# Mutating a nanobody against a Dactylosporangium phosphopantetheine-binding protein

Our target is a phosphopantetheine-binding protein from Dactylosporangium, possibly a single domain of it: MSVDVERDALREELFAMVSRSTGGALESGESFGVATEFPDTGMTSISYLELIDGLETKYGVVVDLESDGLRLTSIDKVVDFLLEQGVAA

Our starting binder is this nanobody, numbered sequentially along the chain: QVQLQESGGGLVMTGGSLRLSCAVSGRTDDVLMYAWFRQAPGKEREFVSGMFWLSGKTYSADSVKDRFTISRDKTKNTVYLQMNSLKPEDTAVYYCAATENPGSRSLFDPDGYDYWGQGTQVTVSS

A model of the two together, with the target as the first chain:
Amino acid sequence: MSVDVERDALREELFAMVSRSTGGALESGESFGVATEFPDTGMTSISYLELIDGLETKYGVVVDLESDGLRLTSIDKVVDFLLEQGVAA
Amino acid sequence: QVQLQESGGGLVMTGGSLRLSCAVSGRTDDVLMYAWFRQAPGKEREFVSGMFWLSGKTYSADSVKDRFTISRDKTKNTVYLQMNSLKPEDTAVYYCAATENPGSRSLFDPDGYDYWGQGTQVTVSS
Repeated sequence: MSVDVERDALREELFAMVSRSTGGALESGESFGVATEFPDTGMTSISYLELIDGLETKYGVVVDLESDGLRLTSIDKVVDFLLEQGVAA
Repeated sequence: QVQLQESGGGLVMTGGSLRLSCAVSGRTDDVLMYAWFRQAPGKEREFVSGMFWLSGKTYSADSVKDRFTISRDKTKNTVYLQMNSLKPEDTAVYYCAATENPGSRSLFDPDGYDYWGQGTQVTVSS
């Protein structure tokens, strides 16, 4: 139960961040959910880099685009990464 | 700053229903989660039900999840708690709470929330 709510809380924050980095073009809904791959949405490279910068700033994590970039391609993959980094207190 | 104001409390018979409202005002754009807590006399404040604002995903304490439903009206900036099949054990002051940063918080604990209303009394009589 607490792991489930922890994931949902991170998902909520990431949806807000993706909305911000895309100027509101991507919002939580039927066409954009936790498993939706960012490349399939038409997300631009600039929006993606802004999202990554936001993750580093908000959560204090370090993202290596060469090693991490291929795995940070959906909301849930980012959640998995943040949990591996120990983000949830 | 965010202000929360609860209403809808009162006296009700066992088996009855009430709907609580939490009117939300101020700088609400960044709030991502709302919750209801309750405090009975001599007890600590306990989690009742909560809702993530963007996704609409809800969580409820086991003791109420078949009887209480949290919901929202985005156009009125209002959060609701529908309480059905009320029992004397539900007697408490009910508080609305909110946070902007649910991802780093203990969401079943009062310490996880930044903004609080003043509370509304619910009394369930036999």

All structures and binding effects here are model predictions, and none is an experimental finding.

## L54K and Y59T

We begin with L54K and Y59T in the binder's CDR2, a pair disfavored by the calculation. Our comparison is always with the template, the best design so far, which for now is the starting sequence.

Lysine 54 finds a salt bridge to target E27 but gives up leucine's contact with F15. Y59 lies against target D4, V5 and D8 and hydrogen-bonds to them, whereas the shorter threonine only grazes V5. Binder K57 also ends up near the like charge of target R11. The lost contacts probably outweigh the new bridge, though we cannot divide the blame between the mutations.

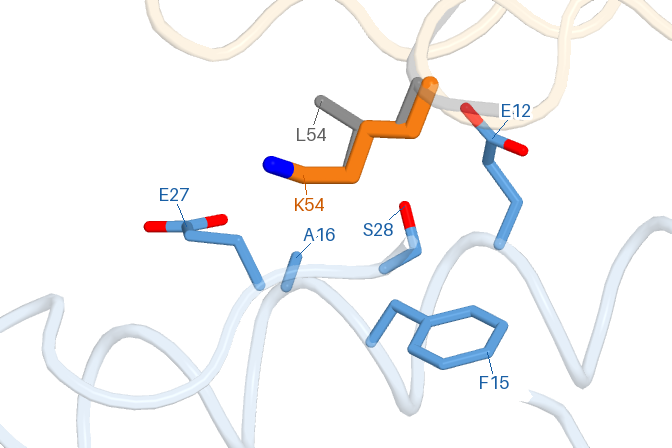
L54K near target E12, F15, A16 and E27, with the old side chain in gray, the new one in orange and target residues in blue. Here and below, any dashes link polar atoms that lie close in one sampled model; the text counts only contacts that most of the models share.

## L32I

Next comes L32I in CDR1, and the calculation disfavors it. Leucine rests on target E12, E13 and A16, while isoleucine reaches only the glutamates. Binder W53 and Y59 also lose hydrogen bonds involving the backbone. Branching closer to the main chain may make isoleucine a poorer fit against this helix. We keep leucine.

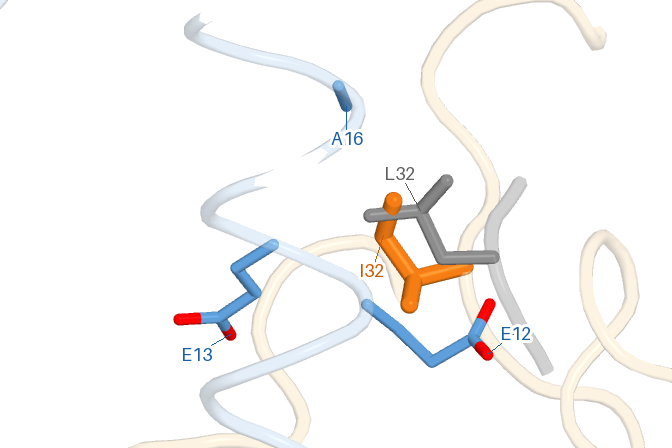
L32I beside target E12, E13 and A16.

## F52E

F52E, in CDR2, is strongly disfavored. The phenylalanine ring covers target D8, A9 and E12, and with glutamate there the model cannot place the binder reliably. We have no new contacts to read, but replacing a nonpolar ring with a negative charge between two acidic residues is likely to repel the target.

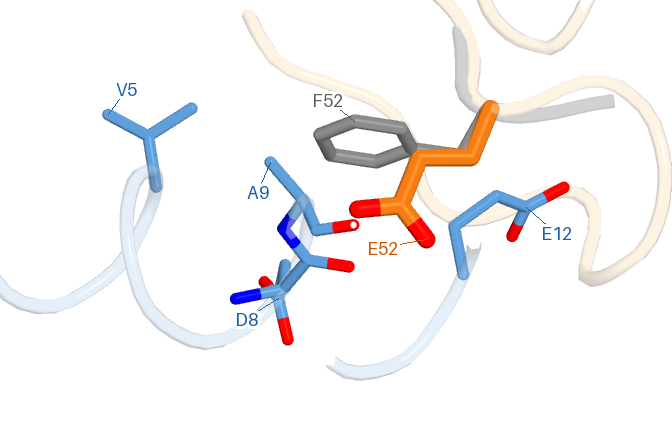
F52E laid onto the template's pose, with target V5, D8, A9 and E12.

## P102Y

Moving to CDR3, we find P102Y disfavored by the calculation. Proline sits against target A9 and E13, while tyrosine leans toward V5 and A9 and leaves E13 behind. Elsewhere, binder K57 loses its salt bridge to target D8. The large ring may sit poorly here and disturb its neighbors.

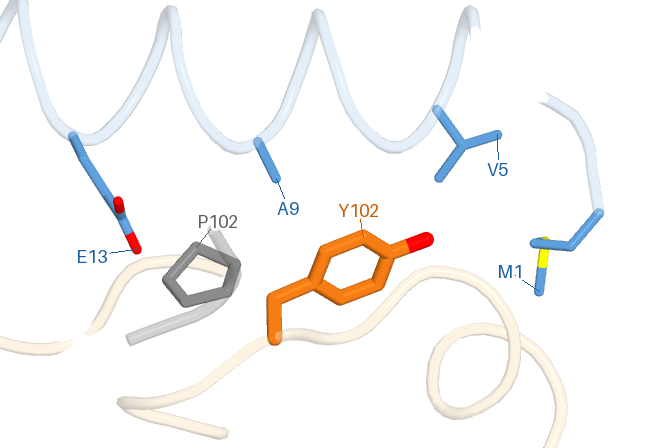
P102Y among target M1, V5, A9 and E13.

## F52Y

What about adding just a hydroxyl, with F52Y? The calculation disfavors that. Tyrosine covers the same target residues, D8, A9 and E12, but gains no hydrogen bond. Around it, binder L54 and S55 pick up contacts while K57 loses its salt bridge to D8. The contacts give no clear explanation, although both substitutions at 52 suggest a preference for a nonpolar side chain.

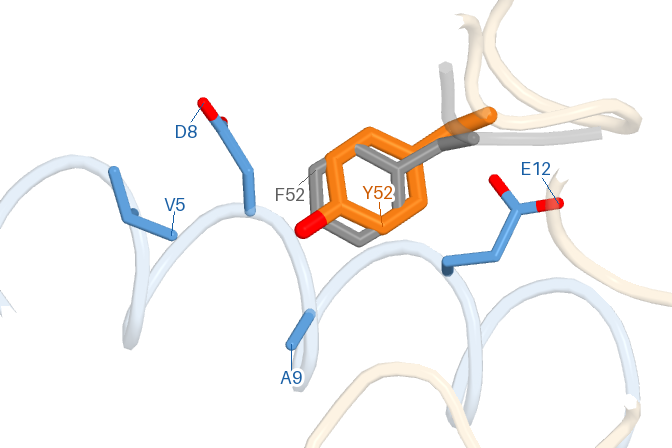
F52Y against target V5, D8, A9 and E12.

## L54G

L54G removes a CDR2 side chain altogether and is heavily disfavored. Leucine lies across target E12, F15 and A16, and without it no dependable binding arrangement emerges. Presumably the loop needs that surface contact, and glycine's flexibility may also loosen the backbone that hydrogen-bonds to E12.

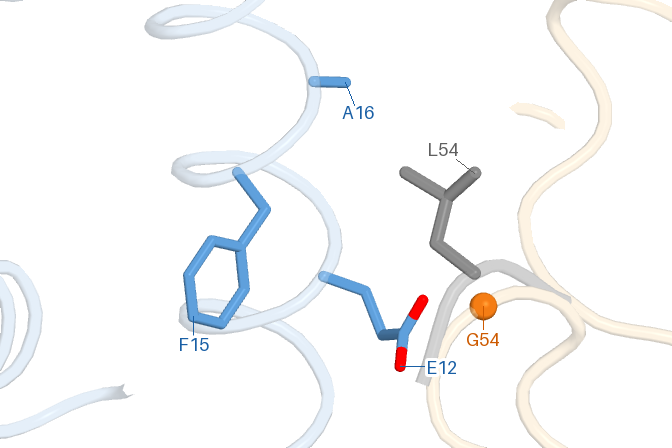
L54G with target E12, F15 and A16.

## L54Y

At the same position, L54Y is favored by the calculation. Tyrosine preserves the backbone hydrogen bond to target E12 and the contacts with E12, F15 and A16, then extends to S19. A broad ring seems well suited to covering this stretch of helix.

Notice that binder L32 loses target A16, and Y59 loses its hydrogen bonds to the backbone of D4 and V5. Those losses also appear with L32I, so they need not be decisive. The Y54 design becomes our template.

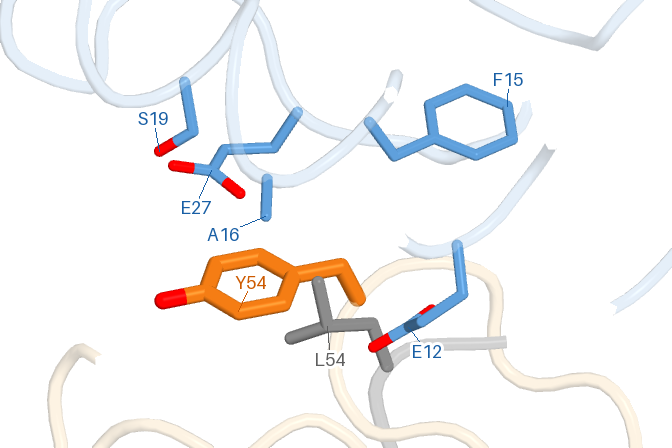
L54Y alongside target E12, F15, A16 and S19.

## D29Y and R105Y

Now we combine D29Y in CDR1 with R105Y in CDR3, and the design is disfavored. Before and after, binder position 29 only brushes target R20, and position 105 only brushes M1. The rings find no real surface to cover, but the contacts do not tell us why the result is worse.

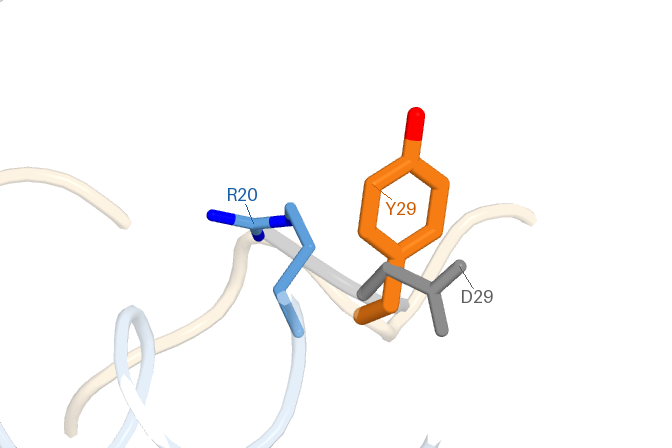
D29Y near target R20.

## Y59I and L107F

The calculation strongly disfavors Y59I in CDR2 together with L107F in CDR3. Y59 rests on target V5 and D8 and hydrogen-bonds to D8, while isoleucine holds no lasting contact. Position 107 touches V5 with either side chain. As in the Y59T design, binder K57 comes close to target R11, an unfavorable pairing of positive charges. Losing the tyrosine is the likelier problem, but this pair cannot prove it.

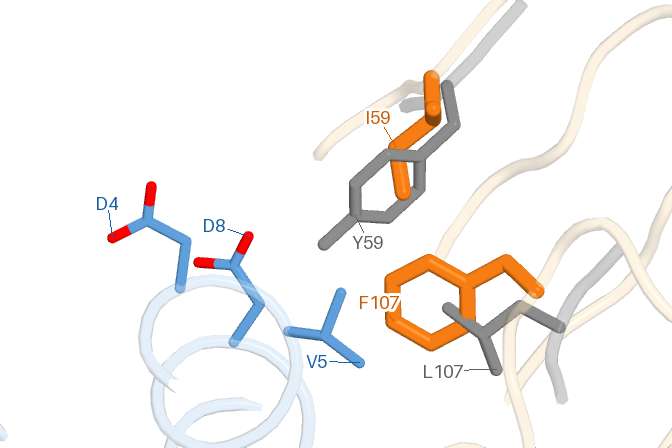
Y59I and L107F with target D4, V5 and D8.

## L32N

Back in CDR1, L32N is disfavored relative to the template. Leucine touches target E12 and E13, and asparagine retains only E12. A new salt bridge from binder D29 to target R20 does not compensate. With the isoleucine result, this suggests that both leucine's shape and its nonpolar character suit the site.

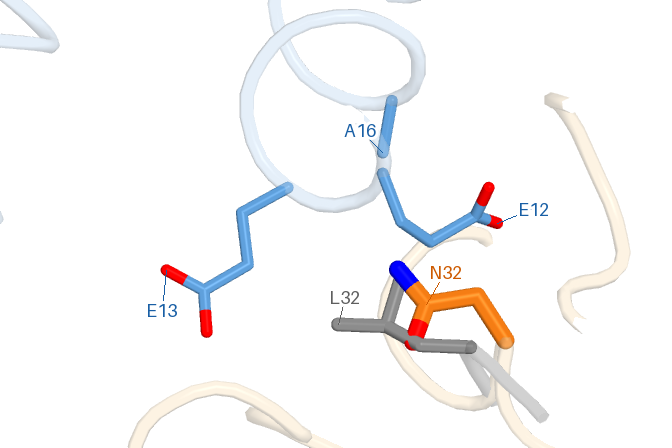
L32N beside target E12, E13 and A16.

## D30Q and Y54K

Pairing D30Q in CDR1 with Y54K in CDR2 gives a design the calculation disfavors. Binder D30 forms a salt bridge with target R20, which neutral glutamine scarcely reaches. Lysine 54 keeps contact with E12, F15 and A16 and bridges to E27, but it loses S19, and the whole binder shifts. Either mutation could be responsible; once again, a lysine bridge to E27 comes without an overall gain.

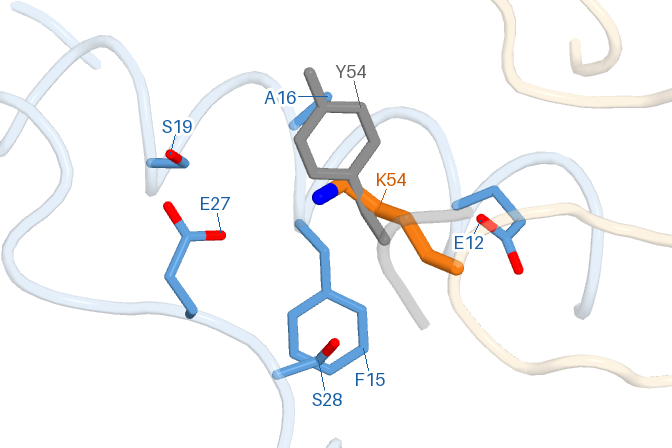
Y54K with target E12, F15, A16, S19 and E27.

## S55T and P102T

S55T in CDR2 and P102T in CDR3 are together favored by the calculation. Threonine 55 keeps serine's hydrogen bonding to target E12 and its contact with F15. It also nestles against E12, though the backbone bond to S28 goes.

In this template, P102 hardly meets the target, only skimming M1. Threonine there touches A9 and hydrogen-bonds to E13. A small hydroxyl-bearing side chain plausibly suits this acidic helix face, but either mutation could supply the gain. We carry both into the new template.

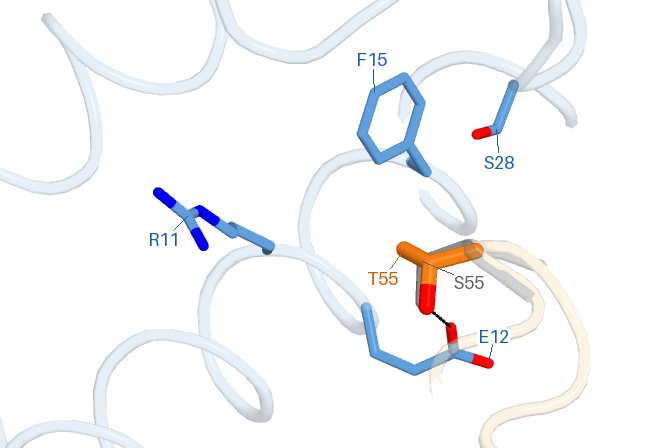
S55T near target R11, E12, F15 and S28.

## L107F

Here we see L107F on its own, and it is disfavored. Leucine has only a glancing contact with target M1 and V5. Phenylalanine settles against V5, but its binder neighbor F108 loses that same residue. The rings may be competing for one small nonpolar patch, so L107 stays.

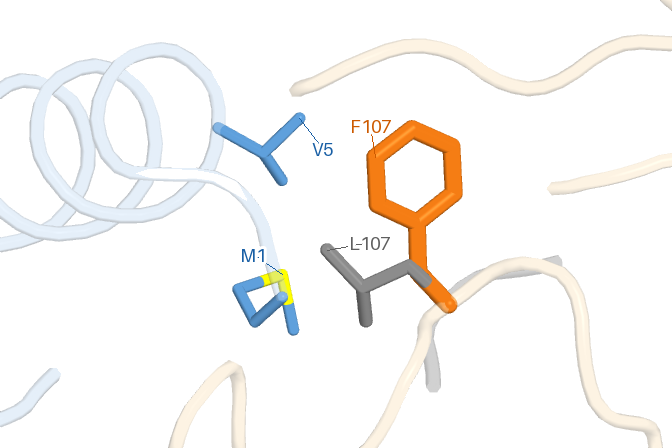
L107F near target M1 and V5.

## T55Y and R105A

The calculation favors T55Y in CDR2 combined with R105A in CDR3. Threonine 55 touches target E12 and F15, while tyrosine spreads across D8, R11, E12, F15 and V34. It gives up the side-chain hydrogen bond to E12, gains one to R11, and has backbone bonds to E12 and S28.

Nearby, binder Y54 regains contact with target F15, and salt bridges form from binder K57 to D8 and from framework K74 to E27. Position 105 remains at the fringe, by target M1. The contacts point toward Y55, although removing the arginine may contribute. Both mutations enter the template.

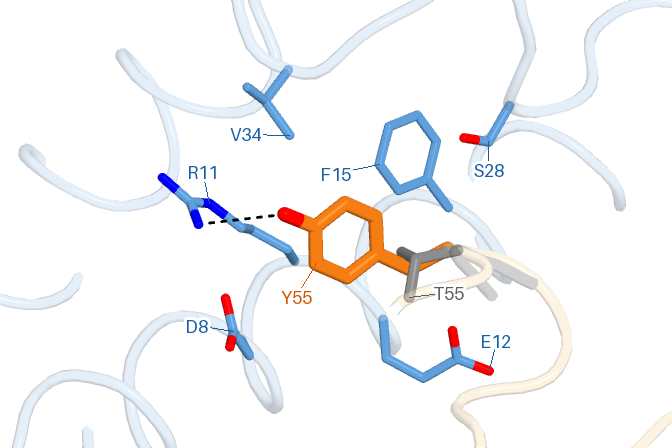
T55Y among target D8, R11, E12, F15, S28 and V34.

## Y54R and A105F

With Y54R in CDR2 and A105F in CDR3, the design is strongly disfavored. Arginine makes a salt bridge to target E12 and a backbone hydrogen bond to S28, but no longer reaches S19. Binder W53 and Y55 lose backbone hydrogen bonds, and K74 loses its bridge to E27. Phenylalanine 105, replacing an alanine that just skims M1, finds no stable partner.

Every design with a positive charge at 54 has lost ground, which hints that a neutral surface fits better. Each also carries a second mutation, so we should be cautious.

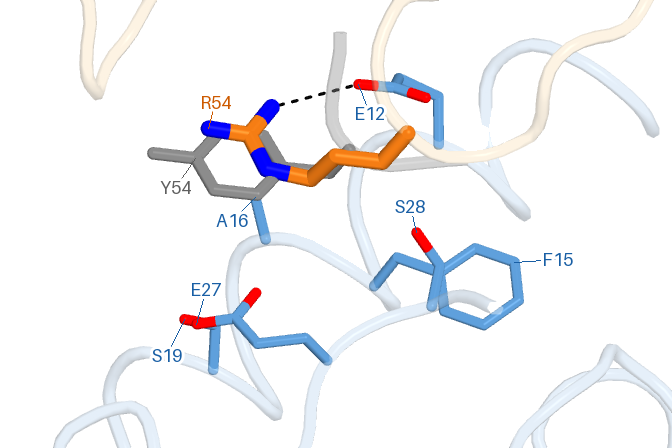
Y54R with target E12, F15, A16, S19, E27 and S28.

## Y55S

Y55S restores the original CDR2 residue and is disfavored by the calculation. Serine hydrogen-bonds to target E12, keeps the backbone bonds to E12 and S28, and touches F15. It cannot reach D8, R11 or V34, and binder K57 loses its salt bridge to D8. This single mutation shows that tyrosine is preferred over serine here, probably because it covers so much more of the target. We keep Y55.

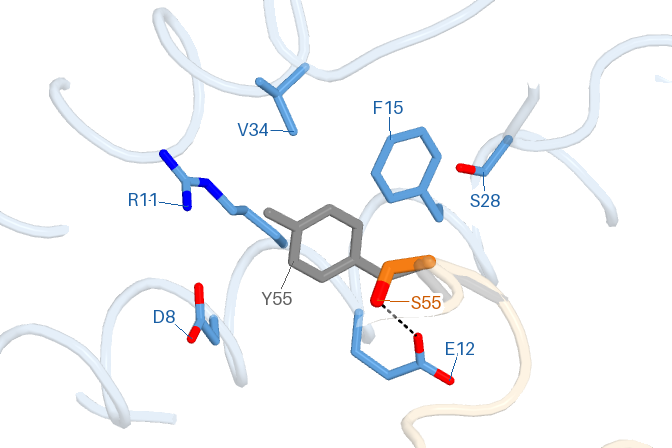
Y55S with target D8, R11, E12, F15, S28 and V34.

## What this target wants from a binder

The best design carries L54Y, S55Y, P102T and R105A: QVQLQESGGGLVMTGGSLRLSCAVSGRTDDVLMYAWFRQAPGKEREFVSGMFWYYGKTYSADSVKDRFTISRDKTKNTVYLQMNSLKPEDTAVYYCAATENTGSASLFDPDGYDYWGQGTQVTVSS

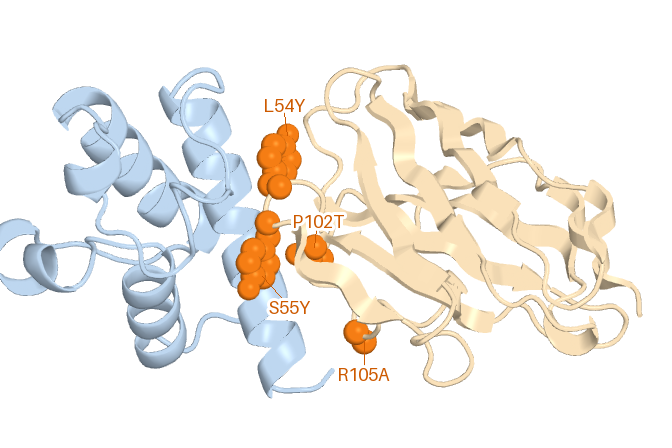
The final complex, with the target in pale blue, the binder in pale orange and side chains that differ from the start as orange spheres.

The calculation strongly favors this design over the start and models its interface with confidence. CDR2 carries most of that interface, lying along the target helix from V5 to S19, with backbone hydrogen bonds from binder residues 53 to 55 converging on target E12.

The predictions favor aromatic side chains along this loop. They prefer phenylalanine at 52 over target D8, A9 and E12, tyrosine at 54 reaching toward S19, and tyrosine at 55 spanning R11, F15 and V34. They also support keeping Y59 against V5 and D8, though it is only ever replaced alongside another mutation.

Around that core, the favored design has L32 against target E12, a small polar T102 bonded to E13, and F108 on V5. Its salt bridges join binder D30, K57 and K74 to target R20, D8 and E27, respectively.

The predictions argue against added polarity at 52, glycine at 54, serine at 55, isoleucine or asparagine at 32, and the rings tried at 102 and 107. Less directly, they discourage positive charge at 54 and rings at the peripheral positions 29 and 105. Although this target face is acidic, the calculation appears to reward close, broad coverage of its helix more than an extra opposite charge.